Client: What surface does the binder cover on this bacterial pentapeptide repeat-containing protein?

Target: MDSILSERARVRDASHRFTQALELLSLPGQNERLAGIYALDGLAGEAVDAQMHGAITEVLSAFVRRRARYDLGFTPIERTSIEVQAALTALGRKPQQLSNQDRPLDLHGIALREAYLPLCHFENAFLYDCDFEGALLVGAHLKGAWLARCNLTRANLDGADLRGADLTGVKGLIPAHLTDVQWDNDTRWP

Starting binder: MKLTPKKIVYDEGGEAIYREYENGKHTWKVIQFLDVVILINLDTGDIYSGITEEEAFEIIEESD

Here is the predicted structure of the unmutated complex.
Amino acid sequence: MDSILSERARVRDASHRFTQALELLSLPGQNERLAGIYALDGLAGEAVDAQMHGAITEVLSAFVRRRARYDLGFTPIERTSIEVQAALTALGRKPQQLSNQDRPLDLHGIALREAYLPLCHFENAFLYDCDFEGALLVGAHLKGAWLARCNLTRANLDGADLRGADLTGVKGLIPAHLTDVQWDNDTRWP
Amino acid sequence: MKLTPKKIVYDEGGEAIYREYENGKHTWKVIQFLDVVILINLDTGDIYSGITEEEAFEIIEESD
Repeated sequence: MDSILSERARVRDASHRFTQALELLSLPGQNERLAGIYALDGLAGEAVDAQMHGAITEVLSAFVRRRARYDLGFTPIERTSIEVQAALTALGRKPQQLSNQDRPLDLHGIALREAYLPLCHFENAFLYDCDFEGALLVGAHLKGAWLARCNLTRANLDGADLRGADLTGVKGLIPAHLTDVQWDNDTRWP
Repeated sequence: MKLTPKKIVYDEGGEAIYREYENGKHTWKVIQFLDVVILINLDTGDIYSGITEEEAFEIIEESD
């Protein structure tokens, strides 16, 4: 009985904190949005259930998609913003936890120039049509990731796990940036 | 049954809409943030994601 009541209290507390973080993330000020991202990152690092982790992932990925949109009609040469970087760091901190529904992390078609993503967990993520020019992906966990048609010019993938990854149509990939990568027969190369 | 919100809050950036509903048993919050919908039971803390707005209302109605 007491353990059931304690678990219900923890669930309500986590949901309250999620709501507070989301309110911060929705404000027009960058500092408030960063505080919201950090709050969601902290909440995801706790022993929260899969539903909460999924909600955090959906919110952060929506935030990234909205703010890092890759506009093919304009070439925004801007580096990844501090708030997008913070959201990406939070999204990549742990392997994605999936509920009963298959919901891959969807970050396709965004600009991630010079993003700092060492050891990030983007296994099976939808990352096609992304601009990773100059990004640091050293040791990144990209097993099964969909990286088709990405710009990897000057991106560093040393030590990355590319087993099963789809790299068809990728630009700028050179051997000097693929030292010690893991790959297998399912890896699709350009 | 058609639900009418008890409270609606819009953020200053126009990226989120927060709506509260009561269904005789619980108080619920439906959050539309950008292209995602989050439903929270404010009494239990249960949270639902990966759903449409219509699915959120179905959950509220079925719990009454």

Consultant: A mostly helical face. The binder's strands lie across the target's hydrophobic Phe18, Leu22, Leu25, Val59 and Phe63, while its loops reach target Ser26 and the arginines at 65 to 67. All structures and outcomes here are computed predictions, with no experiments behind them.

Client: What does Gly13Asp do in the binder's loop?

Consultant: The variant ranks about level with the start, which remains the running best. Gly13 only grazes target Ser26, and aspartate finds no steady partner. Elsewhere, a salt bridge to target Arg12 appears while one to Arg67 disappears.

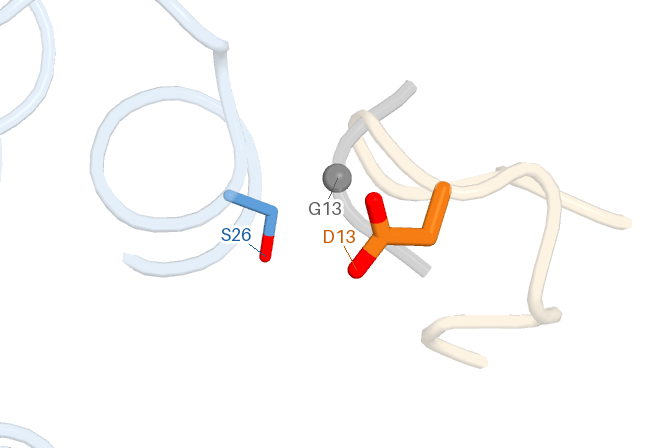
Gly13Asp near target Ser26, with the old side chain gray, the new one orange and target residues blue. Each close-up shows one of several predicted models, with close polar atoms joined by dashes; the text goes by what most predictions agree on, which may be fewer bonds.

Client: And Asp11Val, Glu15Arg and Leu34Phe together?

Consultant: They rank worse. Val11 still rests on target Ser26, and Phe34 adds target Phe63 to leucine's contacts. But Arg15 trades a salt bridge with target Arg67 for a positive charge beside Arg66. Repulsion is a plausible cause, though no replacement is isolated.

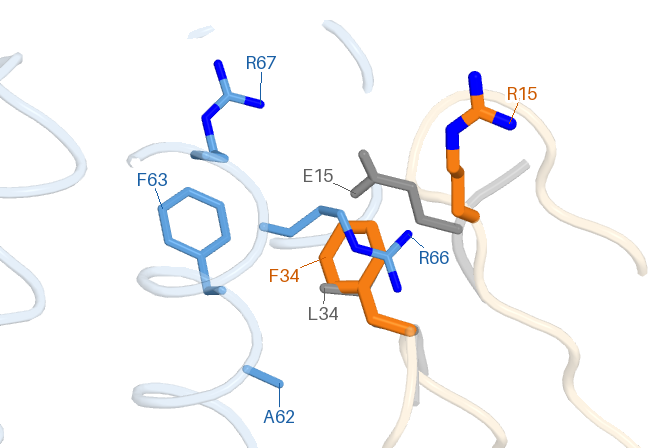
Leu34Phe and Glu15Arg with target Ala62, Phe63, Arg66 and Arg67.

Client: What about Asp11Ser?

Consultant: It is predicted to improve binding greatly, and becomes the running best. Aspartate packs against target Ser26, whereas the smaller, neutral serine hardly reaches it. Shedding an unpaired charge may help, but the contacts don't explain so large a gain.

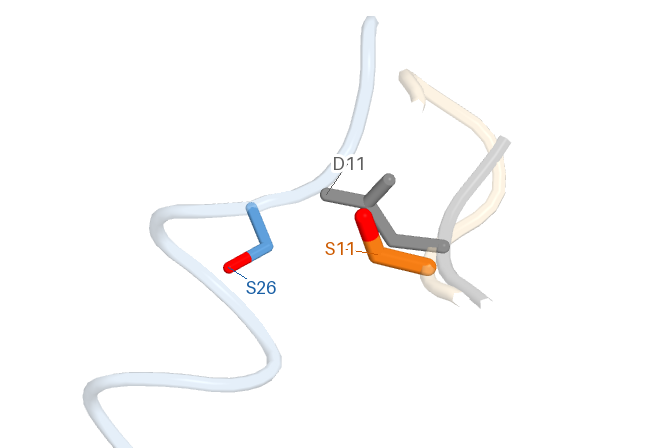
Asp11Ser beside target Ser26.

Client: How does Glu15Tyr fare on that background?

Consultant: Far worse in the ranking. Glutamate pairs with target Arg67, which uncharged tyrosine cannot do in the same way. The variant cannot be placed reliably on the target, so its contacts are unknown.

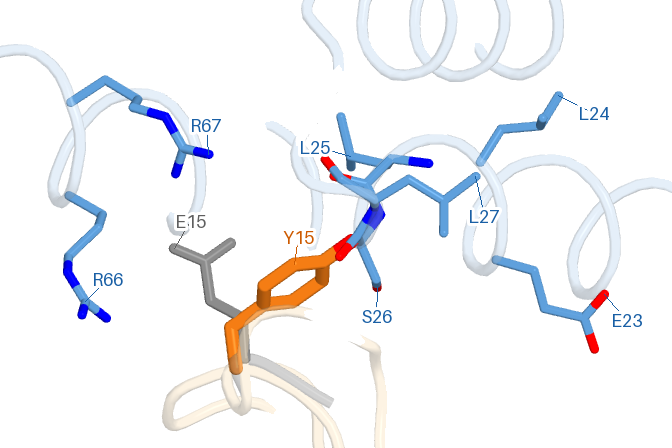
Glu15Tyr laid onto the earlier pose, near target Ser26, Arg66 and Arg67.

Client: Suppose we combine Leu34Met, Ser49Glu and Gly50Ala?

Consultant: Expected affinity falls sharply. Met34 adds contact with target Phe63, but Glu49 gives up serine's hydrogen bonds to target Gln51 and Ala55 and brings negative charge near Glu58. Ala50 touches target Arg103 and loses glycine's backbone hydrogen bond to Glu58. Disrupting this polar network may be the cost.

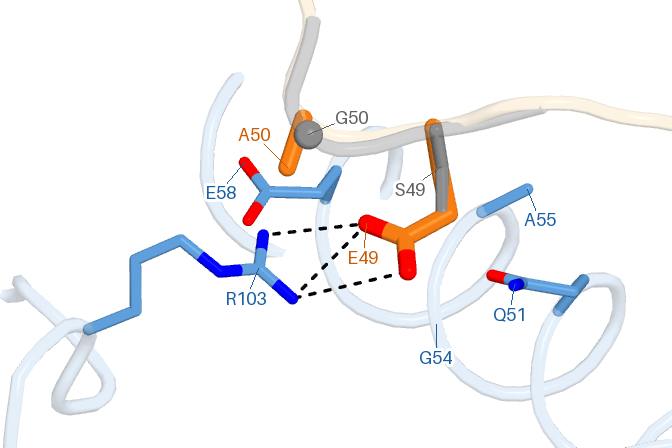
Ser49Glu and Gly50Ala among target Gln51, Ala55, Glu58 and Arg103.

Client: What of Glu12Leu, Leu34Lys and Asp35Asn?

Consultant: That variant ranks far worse, with no dependable binding arrangement. In the running best, Glu12 meets target Pro28, Leu34 lies against Ala62 and Arg66, and Asp35 pairs with Arg65. Removing acids and adding lysine near arginines could be unfavorable, but the effects can't be separated.

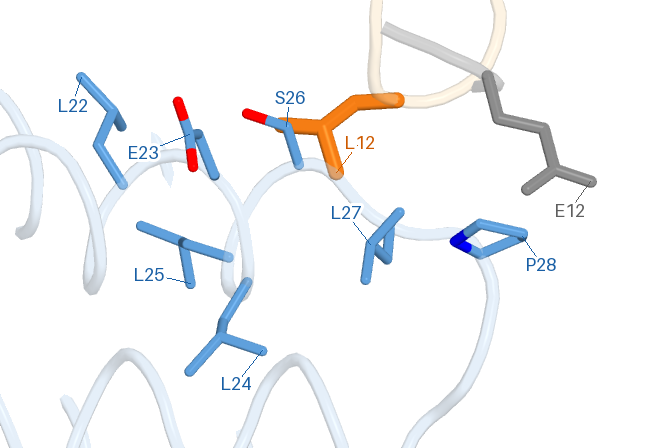
Glu12Leu laid onto the earlier pose, near target Ser26, Leu27 and Pro28.

Client: And Glu15Gln, Leu34Tyr and Gly50Asp?

Consultant: The set is predicted to impair binding. Neutral Gln15 touches target Ser26 instead of pairing with Arg67, and Tyr34 additionally reaches target Phe63. Asp50 keeps the backbone hydrogen bond and pairs with target Arg103, but sits near the like-charged Glu58. The gains apparently don't cover the losses.

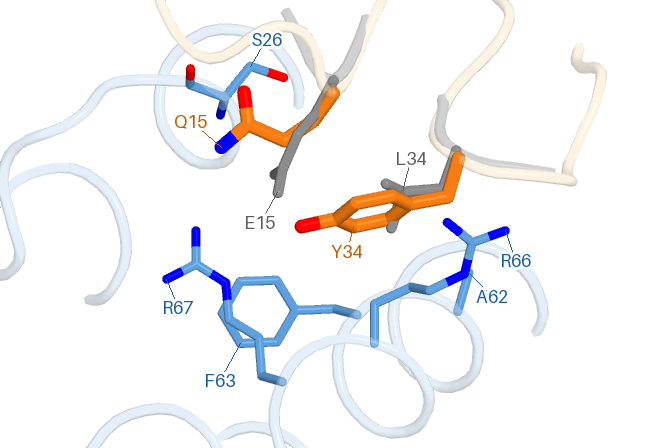
Leu34Tyr and Glu15Gln with target Ser26, Phe63, Arg66 and Arg67.

Client: What happens with Tyr18Trp, Asp35Ser and Ile40Phe?

Consultant: The ranking is much worse. Trp18 moves to target Thr19, abandoning tyrosine's hydrogen bonds to Leu22 and Ser26, and Ser35 loses the salt bridge to target Arg65. Phe40 extends from target Phe18 to Ser15 and Met52, while binder Ile47 loses Phe18 and Ala55, which suggests crowding.

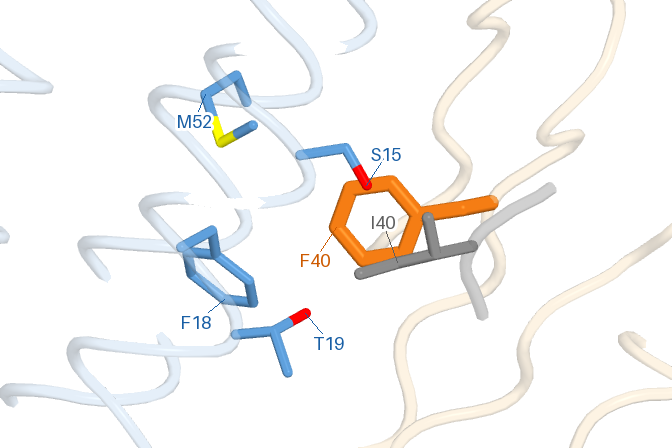
Ile40Phe among target Ser15, Phe18, Thr19 and Met52.

Client: How about Phe33Tyr, Asp43Asn and Ile47Leu?

Consultant: Together they are expected to enhance affinity, and all carry forward into the running best. Tyr33 retains the ring's contacts with target Leu22, Leu25, Val59, Ala62 and Phe63. Leu47 keeps target Phe18, Gln51, Met52 and Ala55, and Asn43, like aspartate, just brushes target Arg12. Binder Ile40 loses target Phe18. These contacts reveal neither the cause nor which replacement helps.

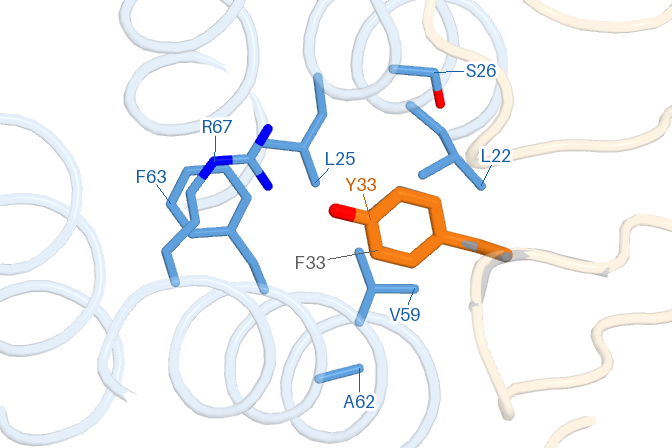
Phe33Tyr with target Leu22, Leu25, Val59, Ala62 and Phe63.

Client: What does Gly13Asp do in this setting?

Consultant: It leaves the ranking essentially unchanged, so glycine stays. Where glycine skims target Ser26 and Pro28, aspartate packs against Ser26 and forms a hydrogen bond between their backbones, without evident benefit.

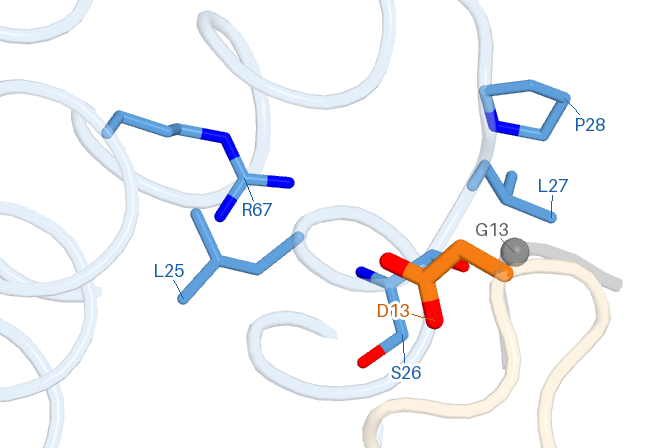
Gly13Asp near target Ser26, Leu27 and Pro28.

Client: And if Glu12Pro and Ile38Val accompany Gly13Asp?

Consultant: Predicted binding is about the same. Position 12 switches from target Pro28 to Leu27, and Asp13 adds a salt bridge with target Arg67 to its Ser26 contacts. On its strand, the shorter Val38 still reaches target Phe18 and Ala55. The running best stands.

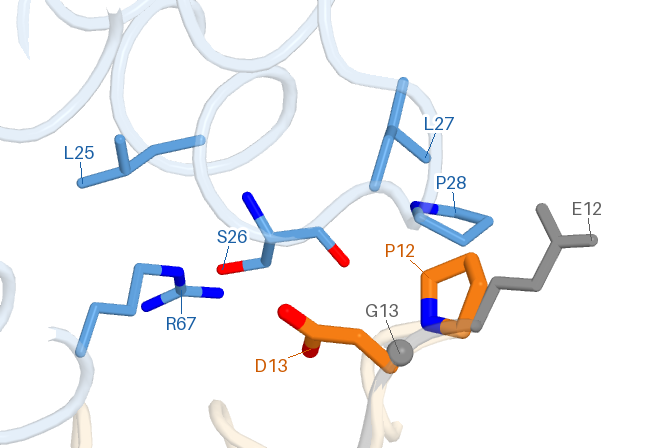
Gly13Asp and Glu12Pro with target Ser26, Leu27, Pro28 and Arg67.

Client: What about Ala16Leu, Glu22Gln and Asp35Glu?

Consultant: They are predicted to impair binding severely. The binder shifts, and none of the new side chains holds a steady contact. Position 35 loses its salt bridge to target Arg65, and binder Tyr33 leaves target Leu22. Since binder position 22 has no steady partner either way, the other replacements are likelier causes.

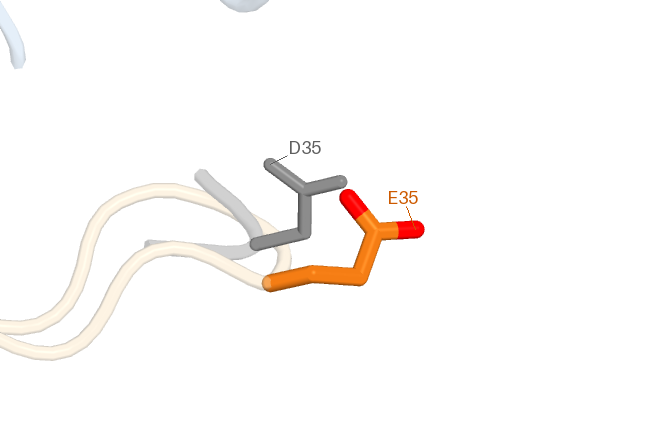
Asp35Glu, with the old binder laid onto the new pose and no target residue close enough to draw.

Client: And Ala16Leu alone?

Consultant: It ranks worse. Alanine scarcely meets target Ser26, while leucine packs against Leu22, Glu23 and Ser26. Binder Tyr18 gains a hydrogen bond to target Glu23, but binder Glu12 loses target Pro28. Bulk on this strand may disturb how the neighboring loop sits.

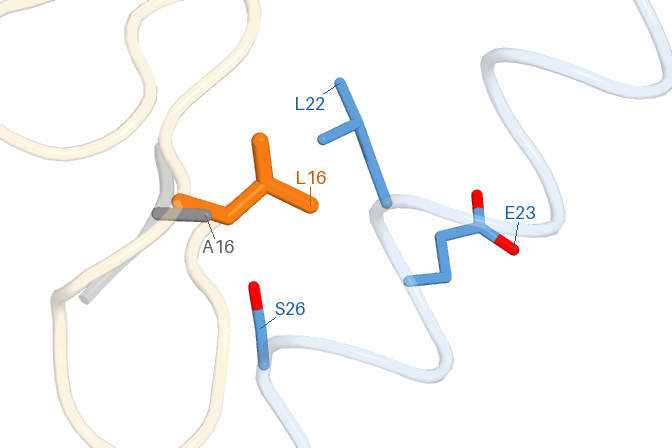
Ala16Leu against target Leu22, Glu23 and Ser26.

Client: What does Ile8Val do?

Consultant: There is no appreciable change in rank. Neither side chain on the binder's first strand touches the target steadily, so trimming a methyl group probably matters little.

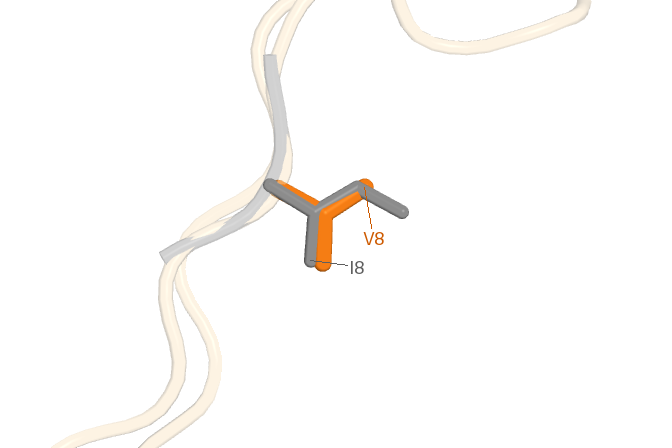
Ile8Val, with no target residue close enough to draw.

Client: How do Gly13Asp, Asp35Glu and Ile38Val fare together?

Consultant: They roughly tie with the running best and aren't kept. Asp13 again bonds to the backbone of target Ser26, and Val38 keeps target Phe18 and Ala55. Glu35 preserves the salt bridge to target Arg65, so the longer acid seems acceptable here.

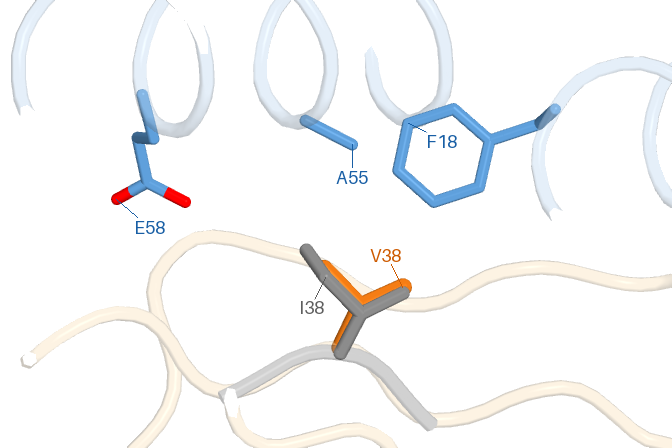
Ile38Val with target Phe18, Ala55 and Glu58.

Client: What about Tyr33Leu?

Consultant: It is expected to reduce affinity greatly. Leucine keeps only target Val59, losing Leu22, Leu25, Ala62 and Phe63. Both phenylalanine and tyrosine span that patch, suggesting it needs a broad ring as well as hydrophobicity.

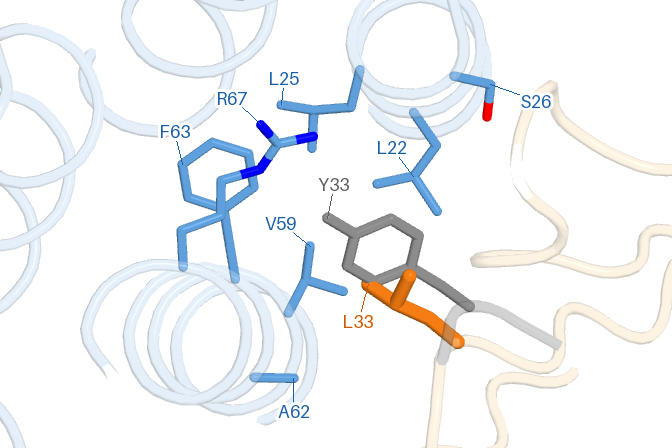
Tyr33Leu with target Leu22, Leu25, Val59, Ala62 and Phe63.

Client: And Glu15Met?

Consultant: That ranks far worse. The salt bridges to target Arg66 and Arg67 vanish, and the binder adopts a different pose, with methionine against target Asp49. As with tyrosine, the result suggests that the acid helps position the binder.

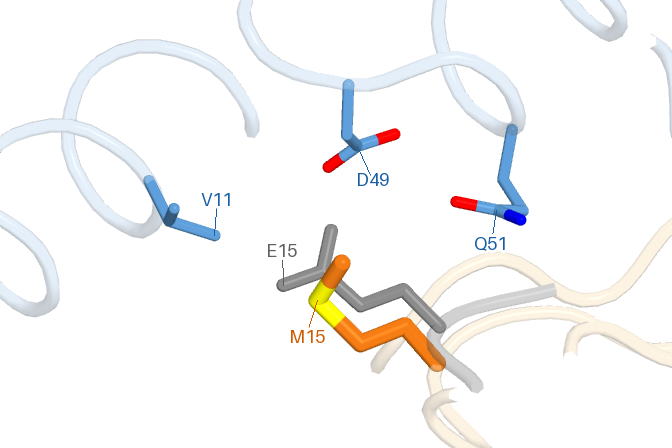
Glu15Met, with the old binder laid onto the new pose, near target Val11, Asp49 and Gln51.

Client: What does Lys29Arg bring?

Consultant: Expected affinity is much the same, and lysine stays. From its strand, lysine grazes target Thr19 and Glu23, and arginine only Thr19. The charge is conserved and neither engages firmly.

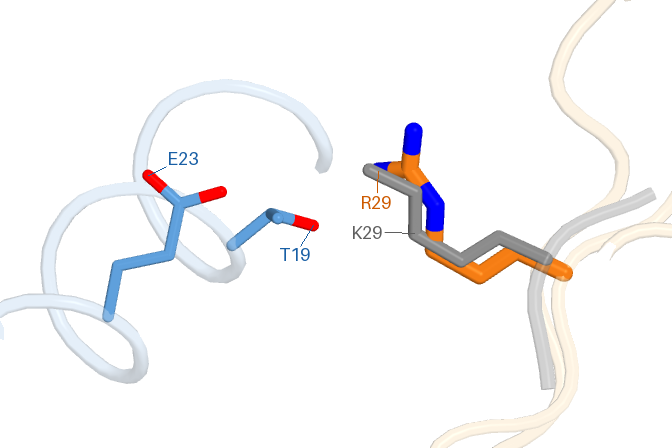
Lys29Arg near target Thr19 and Glu23.

Client: Which design is best overall?

Consultant: The one carrying Asp11Ser, Phe33Tyr, Asp43Asn and Ile47Leu. It ranks far better than the start, and its interface is confidently predicted.

Final binder: MKLTPKKIVYSEGGEAIYREYENGKHTWKVIQYLDVVILINLNTGDLYSGITEEEAFEIIEESD

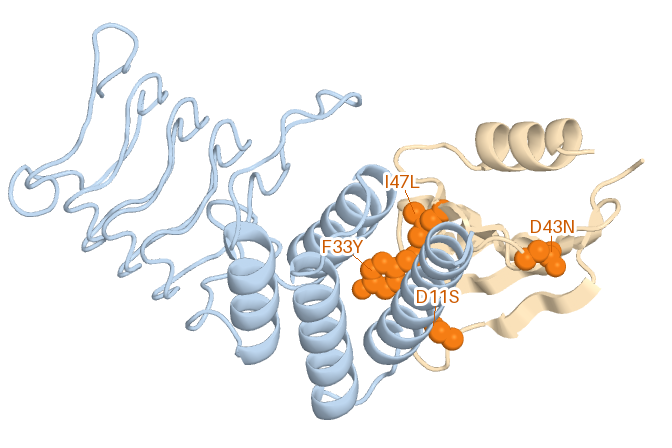
The final complex, target pale blue and binder pale orange, with side chains that differ from the start as orange spheres.

Client: So what does this target want from a binder?

Consultant: The predictions favor an aromatic ring at binder position 33, over target Leu22, Leu25, Val59, Ala62 and Phe63, with aliphatic side chains at 38 and 47 against target Phe18 and Ala55. They favor glutamate at binder position 15 for target Arg66 and Arg67, an acid at 35 for Arg65, and serine over aspartate at 11.

The best design also keeps its Tyr18, Ser49 and Gly50 hydrogen bonds and Leu34, though these are changed only in combinations. The predictions argue against removing the acid at binder position 15, putting leucine at 16 or 33, and probably placing like charges near target Arg66 or Glu58. Extra contacts alone don't reliably raise the ranking.